Side-chain replacements in a minibinder against ribosome-binding factor A

The target is ribosome-binding factor A from an unclassified Candidatus Omnitrophota bacterium, possibly a single domain of it: MKRTDRVASQIMREVADIIQKEIKNPHLGFVTITSADVTPDLKLAKVYFSVLGDDQQKTDSHNALMHSGRFIRKQLAARLNMRYTPFLDFHIDASIEHVSKIDNILKKINDERKEDADID

The starting design is a 77-residue minibinder: SIKEERRAIYNRAMAEFREPYLKVNAKRRAALKEDPGEEGRKAKRRKVRRLWKQMQKLWGEFMKRRFGEIDELEAAQ

Predicted starting complex, target first:
Amino acid sequence: MKRTDRVASQIMREVADIIQKEIKNPHLGFVTITSADVTPDLKLAKVYFSVLGDDQQKTDSHNALMHSGRFIRKQLAARLNMRYTPFLDFHIDASIEHVSKIDNILKKINDERKEDADID
Amino acid sequence: SIKEERRAIYNRAMAEFREPYLKVNAKRRAALKEDPGEEGRKAKRRKVRRLWKQMQKLWGEFMKRRFGEIDELEAAQ
Repeated sequence: MKRTDRVASQIMREVADIIQKEIKNPHLGFVTITSADVTPDLKLAKVYFSVLGDDQQKTDSHNALMHSGRFIRKQLAARLNMRYTPFLDFHIDASIEHVSKIDNILKKINDERKEDADID
Repeated sequence: SIKEERRAIYNRAMAEFREPYLKVNAKRRAALKEDPGEEGRKAKRRKVRRLWKQMQKLWGEFMKRRFGEIDELEAAQ
């Protein structure tokens, strides 16, 4: 694996563990870290996450992560063996949301077809 | 690719975790909206904390499965 891939994998694991063990916020929904990408200079990590819940829970969780960013980075620094800990930039994982949205659309279309067939 | 396999591991672990988690979280959200009155504040906090702990247990089980499988995948590389 390339160094950026190893660092990204480690960041994904450690940030997920930090969120699980160190953040005690009743308003934080279930936040899963789905992937991470690190810039070639290792100064920035894009951390992708998903939240199980409605749009308000997603907003609440994103805000909680943003407010906790310095704390999460501090905990990450203690876990990484790196001279410089990347800054963390949290992003909602659009690929998971996109798939769920398509699944809902297909289900809605199928339900409409079945309903139309039953009318007559 | 290892990225595709990590995603497949995530999807499998999530498939078992999703429904139980959403059920407990719906209860927690409803409890947060309750008006406890002056005498009920402590009981409301206890109920919300209990539901949060249930969610943390489910999350821990999900994490253990997901990263256990990722560890096996990466050790085989």

The binder lays two helices across the site. The first covers the target's strand residues Thr32 and Thr34, its loop residues Phe30 and Leu52, and nearby Ile96. The second shares Phe30 and runs along the target helix bearing Ser9, Met12, Arg13, Ala16 and Gln20. Every structure and binding effect described here is computed, and none is measured.

1. The first step is Gln56→His, in the binder's second helix, where the glutamine only grazes target Gln20. The variant is predicted to bind better and becomes the running best. The histidine also just brushes Gln20, so its own contacts do not explain the gain. Elsewhere, binder Asn25 and Arg66 gain hydrogen bonds to target Gln57 and the Thr34 backbone, respectively, while binder Arg28, Arg29 and Met63 lose contacts, suggesting a small resettling.

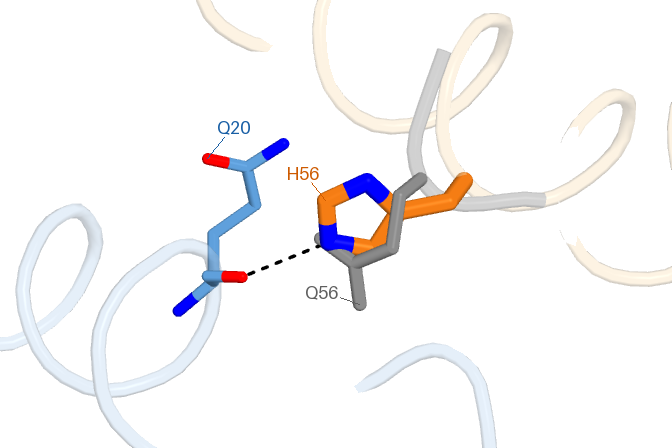
Gln56→His beside target Gln20, with the old side chain gray, the new one orange and target residues blue. In every panel, a dashed line is a polar contact in that particular model; the text goes by what most predictions agree on, which may be fewer bonds.

2. Ile2→Tyr and Trp52→Tyr come together. The isoleucine, in the first helix, rests against target Met1, and the tryptophan, in the second, against target Pro26. The pair comes out ahead in the prediction, and both are carried forward. Tyr2 keeps the Met1 contact, Tyr52 makes no lasting contact, and binder Arg6 now reaches target Met12. The Pro26 contact appears dispensable, but neither replacement can be credited alone.

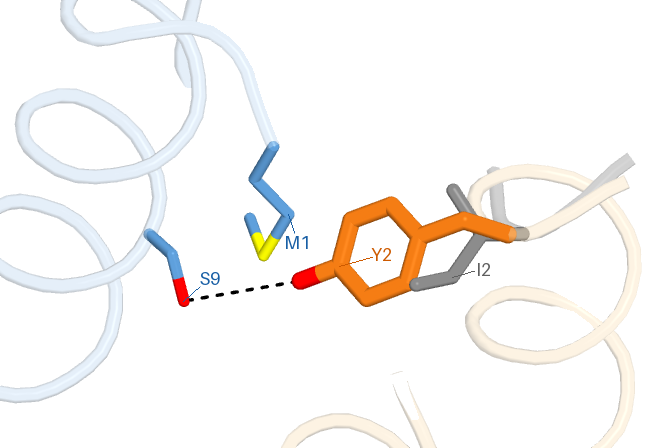
Ile2→Tyr with target Met1 and Ser9.

3. Met63→Asn replaces a second-helix side chain lying against target Ala16. Predicted binding is better, and this becomes the running best. The asparagine only skims Ala16 and Gln20, but binder His56 gains a backbone hydrogen bond with target Gln20, and binder Trp59 extends its packing to target Leu28 and Gly29. A shorter side chain probably lets its neighbors sit closer.

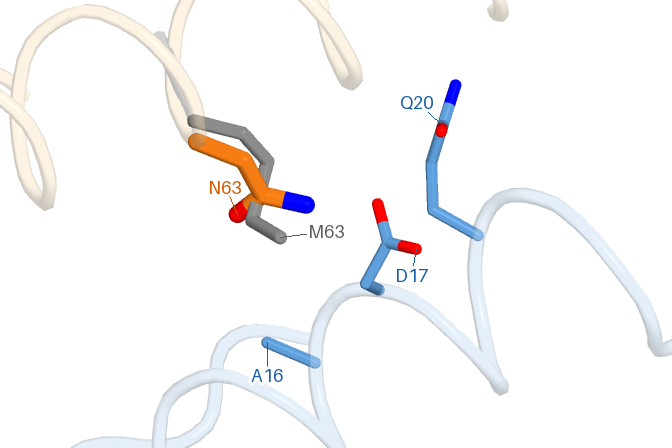
Met63→Asn with target Ala16, Asp17 and Gln20.

4. Tyr10→Ile alters a first-helix residue that hydrogen-bonds to target Thr32 and packs against Thr32, Thr34 and Ile96. This design is predicted to bind far worse and is dropped. Isoleucine retains only Thr34, and binder Leu22, His56 and Arg66 also lose contacts. A short, branched side chain has neither the ring's reach nor its hydroxyl, both of which seem suited to this threonine-rich surface.

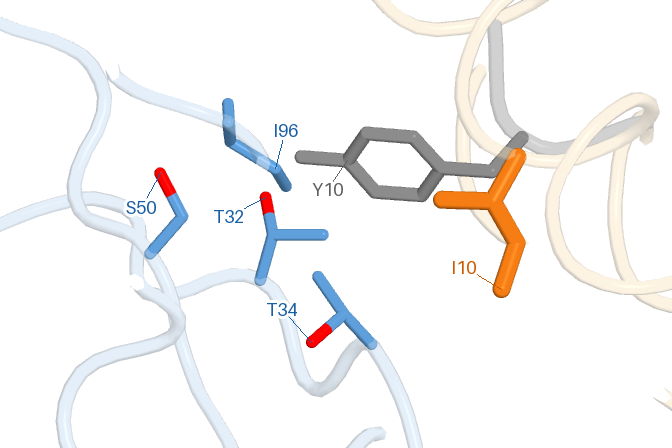
Tyr10→Ile with target Thr32, Thr34, Ser50 and Ile96.

5. This step combines Arg7→Ser and Trp59→Asn. The arginine forms a salt bridge with target Asp93. The tryptophan packs against target Ile19, Gln20 and Leu28 through Val31, and hydrogen-bonds to the Val31 backbone. The combination comes out behind in the prediction. Ser7 loses steady contact, while Asn59 keeps the hydrogen bond but packs only against Phe30, and binder Met14 gains packing on target Leu52. The lost charge pair, the lost ring surface or both could be responsible.

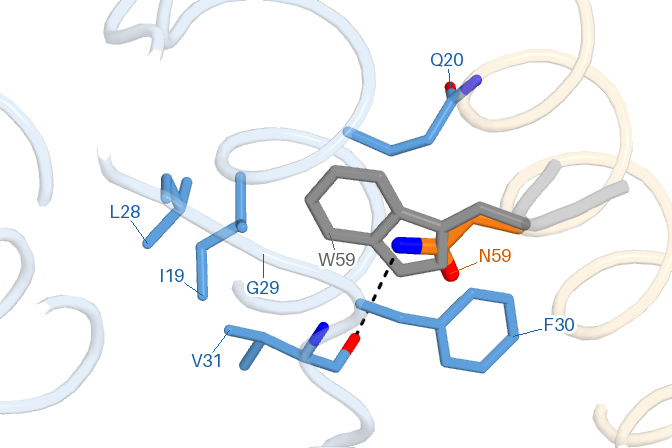
Trp59→Asn with target Ile19, Gln20 and Leu28 through Val31.

6. Asn63→Phe returns to the position lightly touching target Ala16 and Gln20. The prediction puts it far behind, so asparagine stays. The ring packs against target Ala16 and Asp17, but binder His56 loses hydrogen bonds with target Gln20, and Trp59 leaves target Gly29. As with methionine, bulk here seems to buy local contact at the expense of the neighbors' fit.

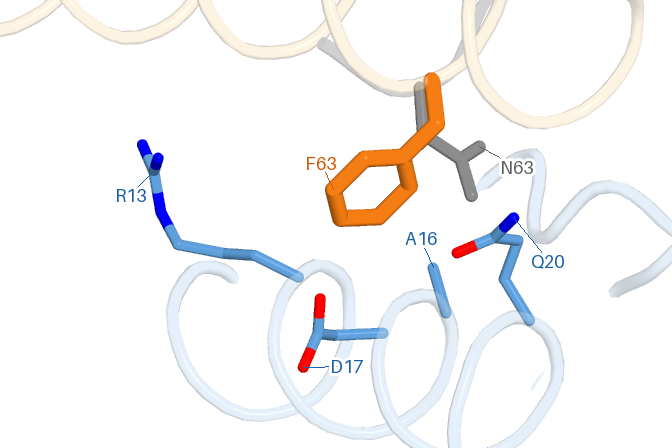
Asn63→Phe with target Arg13, Ala16, Asp17 and Gln20.

7. Arg6→Ala trims a first-helix side chain that leans on target Met12. Predicted binding is about the same, and the running best stands. Alanine makes no steady contact, and binder Tyr2 slips off target Met1, so both contacts appear to contribute little.

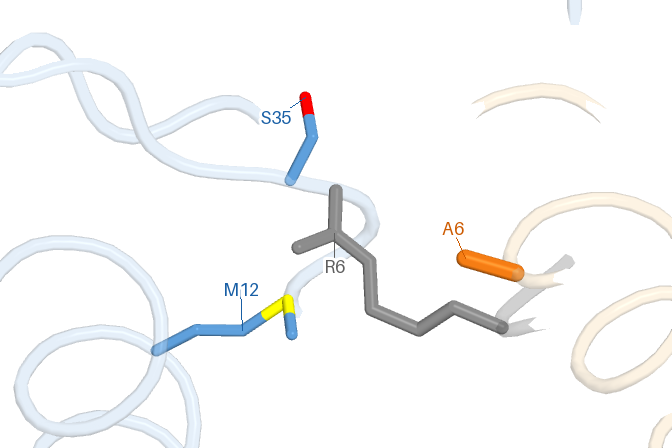
Arg6→Ala with target Met12 and Ser35.

8. Leu22→Trp changes a first-helix residue nestled against target Leu52. The variant is predicted to bind worse and is set aside. Tryptophan finds no stable partner on the target. Its large, rigid ring probably cannot reproduce the compact fit of one leucine against another.

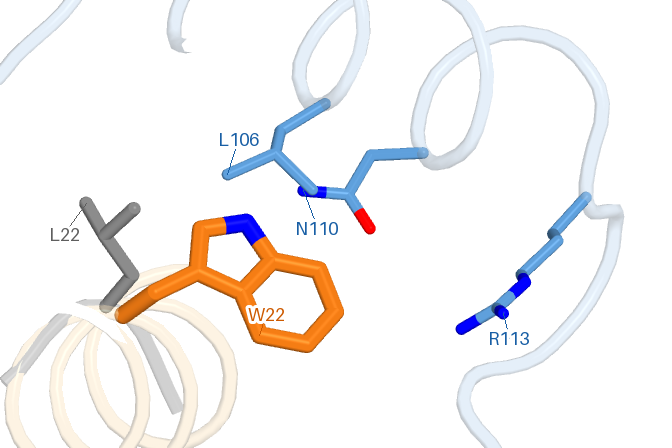
Leu22→Trp with target Leu106, Asn110 and Arg113, the old binder laid onto the new pose.

9. Met14→Pro is paired with Asp71→Asn. The methionine, in the first helix, brushes target Phe30, Thr32 and Leu52, while the aspartate, in the second, forms a salt bridge with target Arg13. Together they come out far behind in the prediction. No reliable bound arrangement emerges, so new contacts cannot be read. Proline lacks the backbone hydrogen a helix needs and is the natural suspect, although this step cannot separate the two.

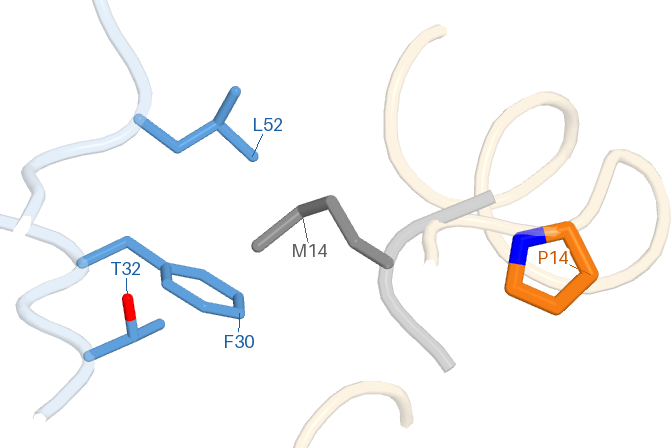
Met14→Pro with target Phe30, Thr32 and Leu52, the variant laid onto the earlier design's pose.

10. Arg6→Lys and Tyr21→Met both fall in the first helix, where the arginine contacts target Met12 and the tyrosine contacts target Phe30 and Leu52. The result is predicted to bind worse. Lysine hardly reaches Met12, while methionine keeps both of the tyrosine's partners. Binder Arg28 and Arg29 regain contacts, and Trp59 loses target Gly29. Since alanine is tolerated at position 6, the missing aromatic ring at 21 is the likelier cause, though it is not tested alone.

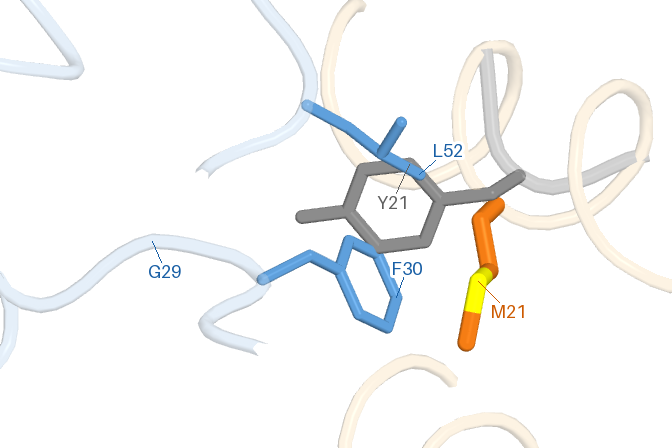
Tyr21→Met with target Gly29, Phe30 and Leu52.

11. Asp71→Asn now appears by itself, removing the charge that pairs with target Arg13. The prediction is essentially unchanged, and the running best keeps its aspartate. Asparagine retains only a glancing contact with Arg13. The salt bridge therefore seems expendable, which points to the proline as the cause of the loss in step 9.

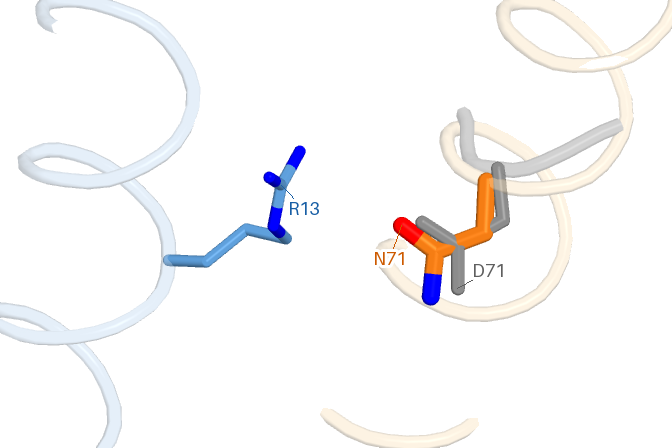
Asp71→Asn beside target Arg13.

12. Asp71→His puts a ring in place of the same partner of target Arg13. It comes out roughly level in the prediction and is not adopted. Histidine has no persistent target contact. Binder Glu74 also pairs with Arg13, which may explain why position 71 tolerates both replacements.

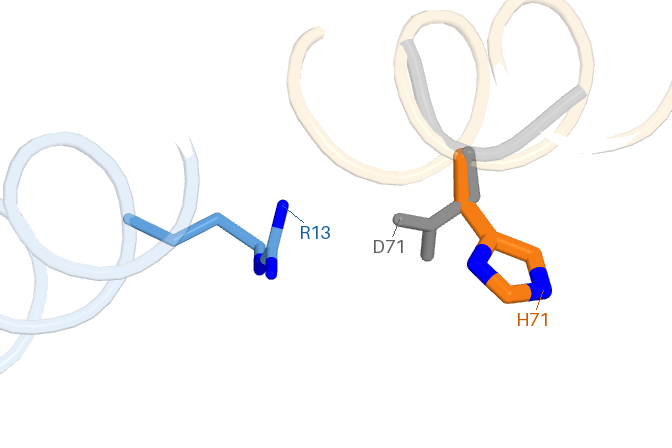
Asp71→His beside target Arg13.

13. Asn63→Asp and Glu74→Arg both change charge on the second helix. The asparagine skims target Ala16 and Gln20. The glutamate packs against target Met1, hydrogen-bonds to Ser9 and forms a salt bridge with Arg13. Predicted binding is far worse. Asp63 keeps its light contacts, but Arg74 brings a positive charge close to target Arg13, and binder His56, Trp59 and Arg66 lose contacts. Repulsion is a plausible cause, though Asp63, near target Asp17, could contribute too.

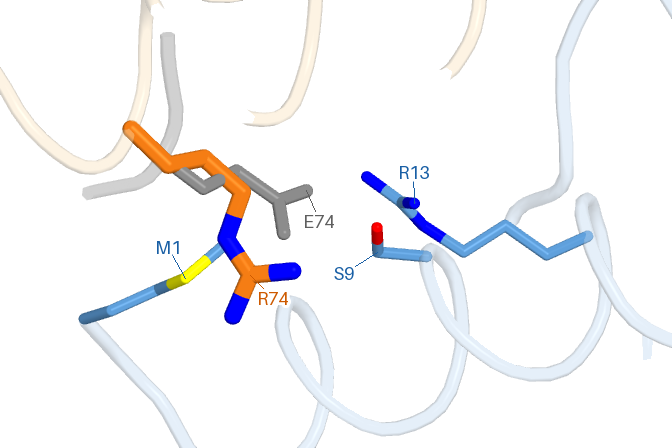
Glu74→Arg with target Met1, Ser9 and Arg13.

14. Asn11→Arg lengthens a first-helix residue that just touches target Ile96. The variant is predicted to bind about as well, leaving the running best in place. Arginine brushes target Val99 instead, apparently trading one marginal contact for another.

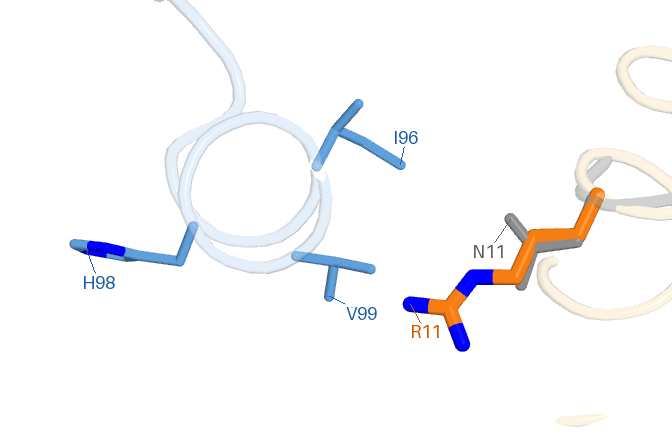
Asn11→Arg with target Ile96, His98 and Val99.

15. Phe62→Leu replaces a second-helix ring packed against target Phe30 and Thr32. This design falls far behind in the prediction. Leucine scarcely reaches Thr32 and loses Phe30. The surrounding contacts rearrange: binder Tyr10 shifts its hydrogen bond from target Thr32 to Ser50, Arg6 and Tyr21 gain contacts, and Leu22 and Trp59 lose some. The flat ring probably fills a central space that holds the neighboring side chains in register.

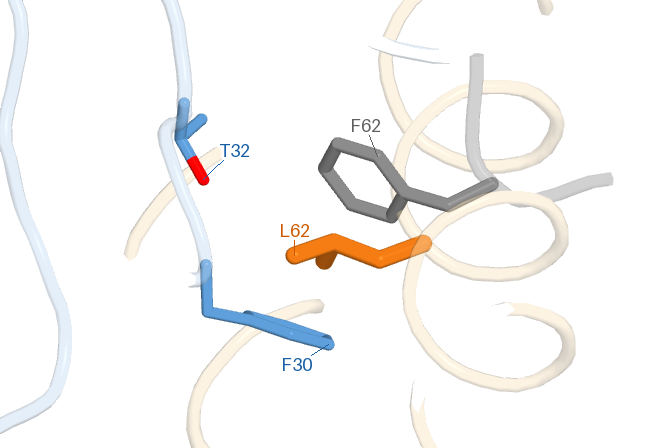
Phe62→Leu with target Phe30 and Thr32.

16. Tyr2→Leu comes with Phe62→Trp, the old residues resting on target Met1 and on target Phe30 and Thr32, respectively. The pair is predicted to bind worse and is not kept. Both new side chains retain those partners, and binder Arg6 loses target Met12. The contacts offer little explanation. Tryptophan may be too large for the space, but the leucine's share is unknown.

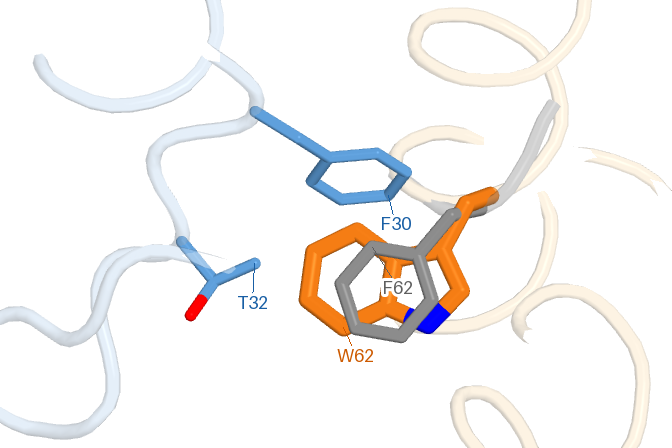
Phe62→Trp with target Phe30 and Thr32.

The best design overall is the one from step 3, carrying Ile2→Tyr, Trp52→Tyr, Gln56→His and Met63→Asn. It is predicted to bind far better than the start, with a confidently modelled interface: SYKEERRAIYNRAMAEFREPYLKVNAKRRAALKEDPGEEGRKAKRRKVRRLYKQMHKLWGEFNKRRFGEIDELEAAQ

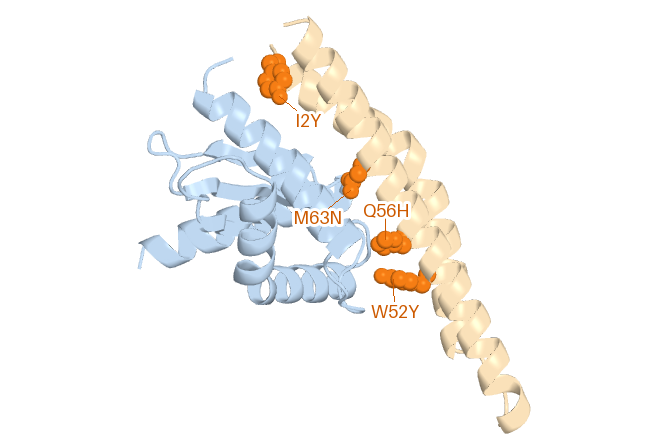
The final complex, with the target pale blue, the binder pale orange and side chains that differ from the start as orange spheres.

Against this target, the predictions favor an aromatic center over target Phe30 and Thr32. Binder Tyr10, with its ring and hydroxyl, and Phe62 have the clearest support, and Trp59 and Tyr21 are supported by paired replacements. Around them, the predictions favor a compact leucine at binder position 22 against target Leu52, histidine at 56 beside target Gln20, and a small, neutral asparagine at 63. Binder Glu74 opposite target Arg13 and binder Arg7 opposite target Asp93 are worth retaining, though neither is tested alone, whereas binder positions 6, 11 and 71 appear tolerant. The changes to avoid are shrinking the central rings, adding bulk at 22 or 63 and, probably, putting proline within the first helix or a positive charge beside target Arg13.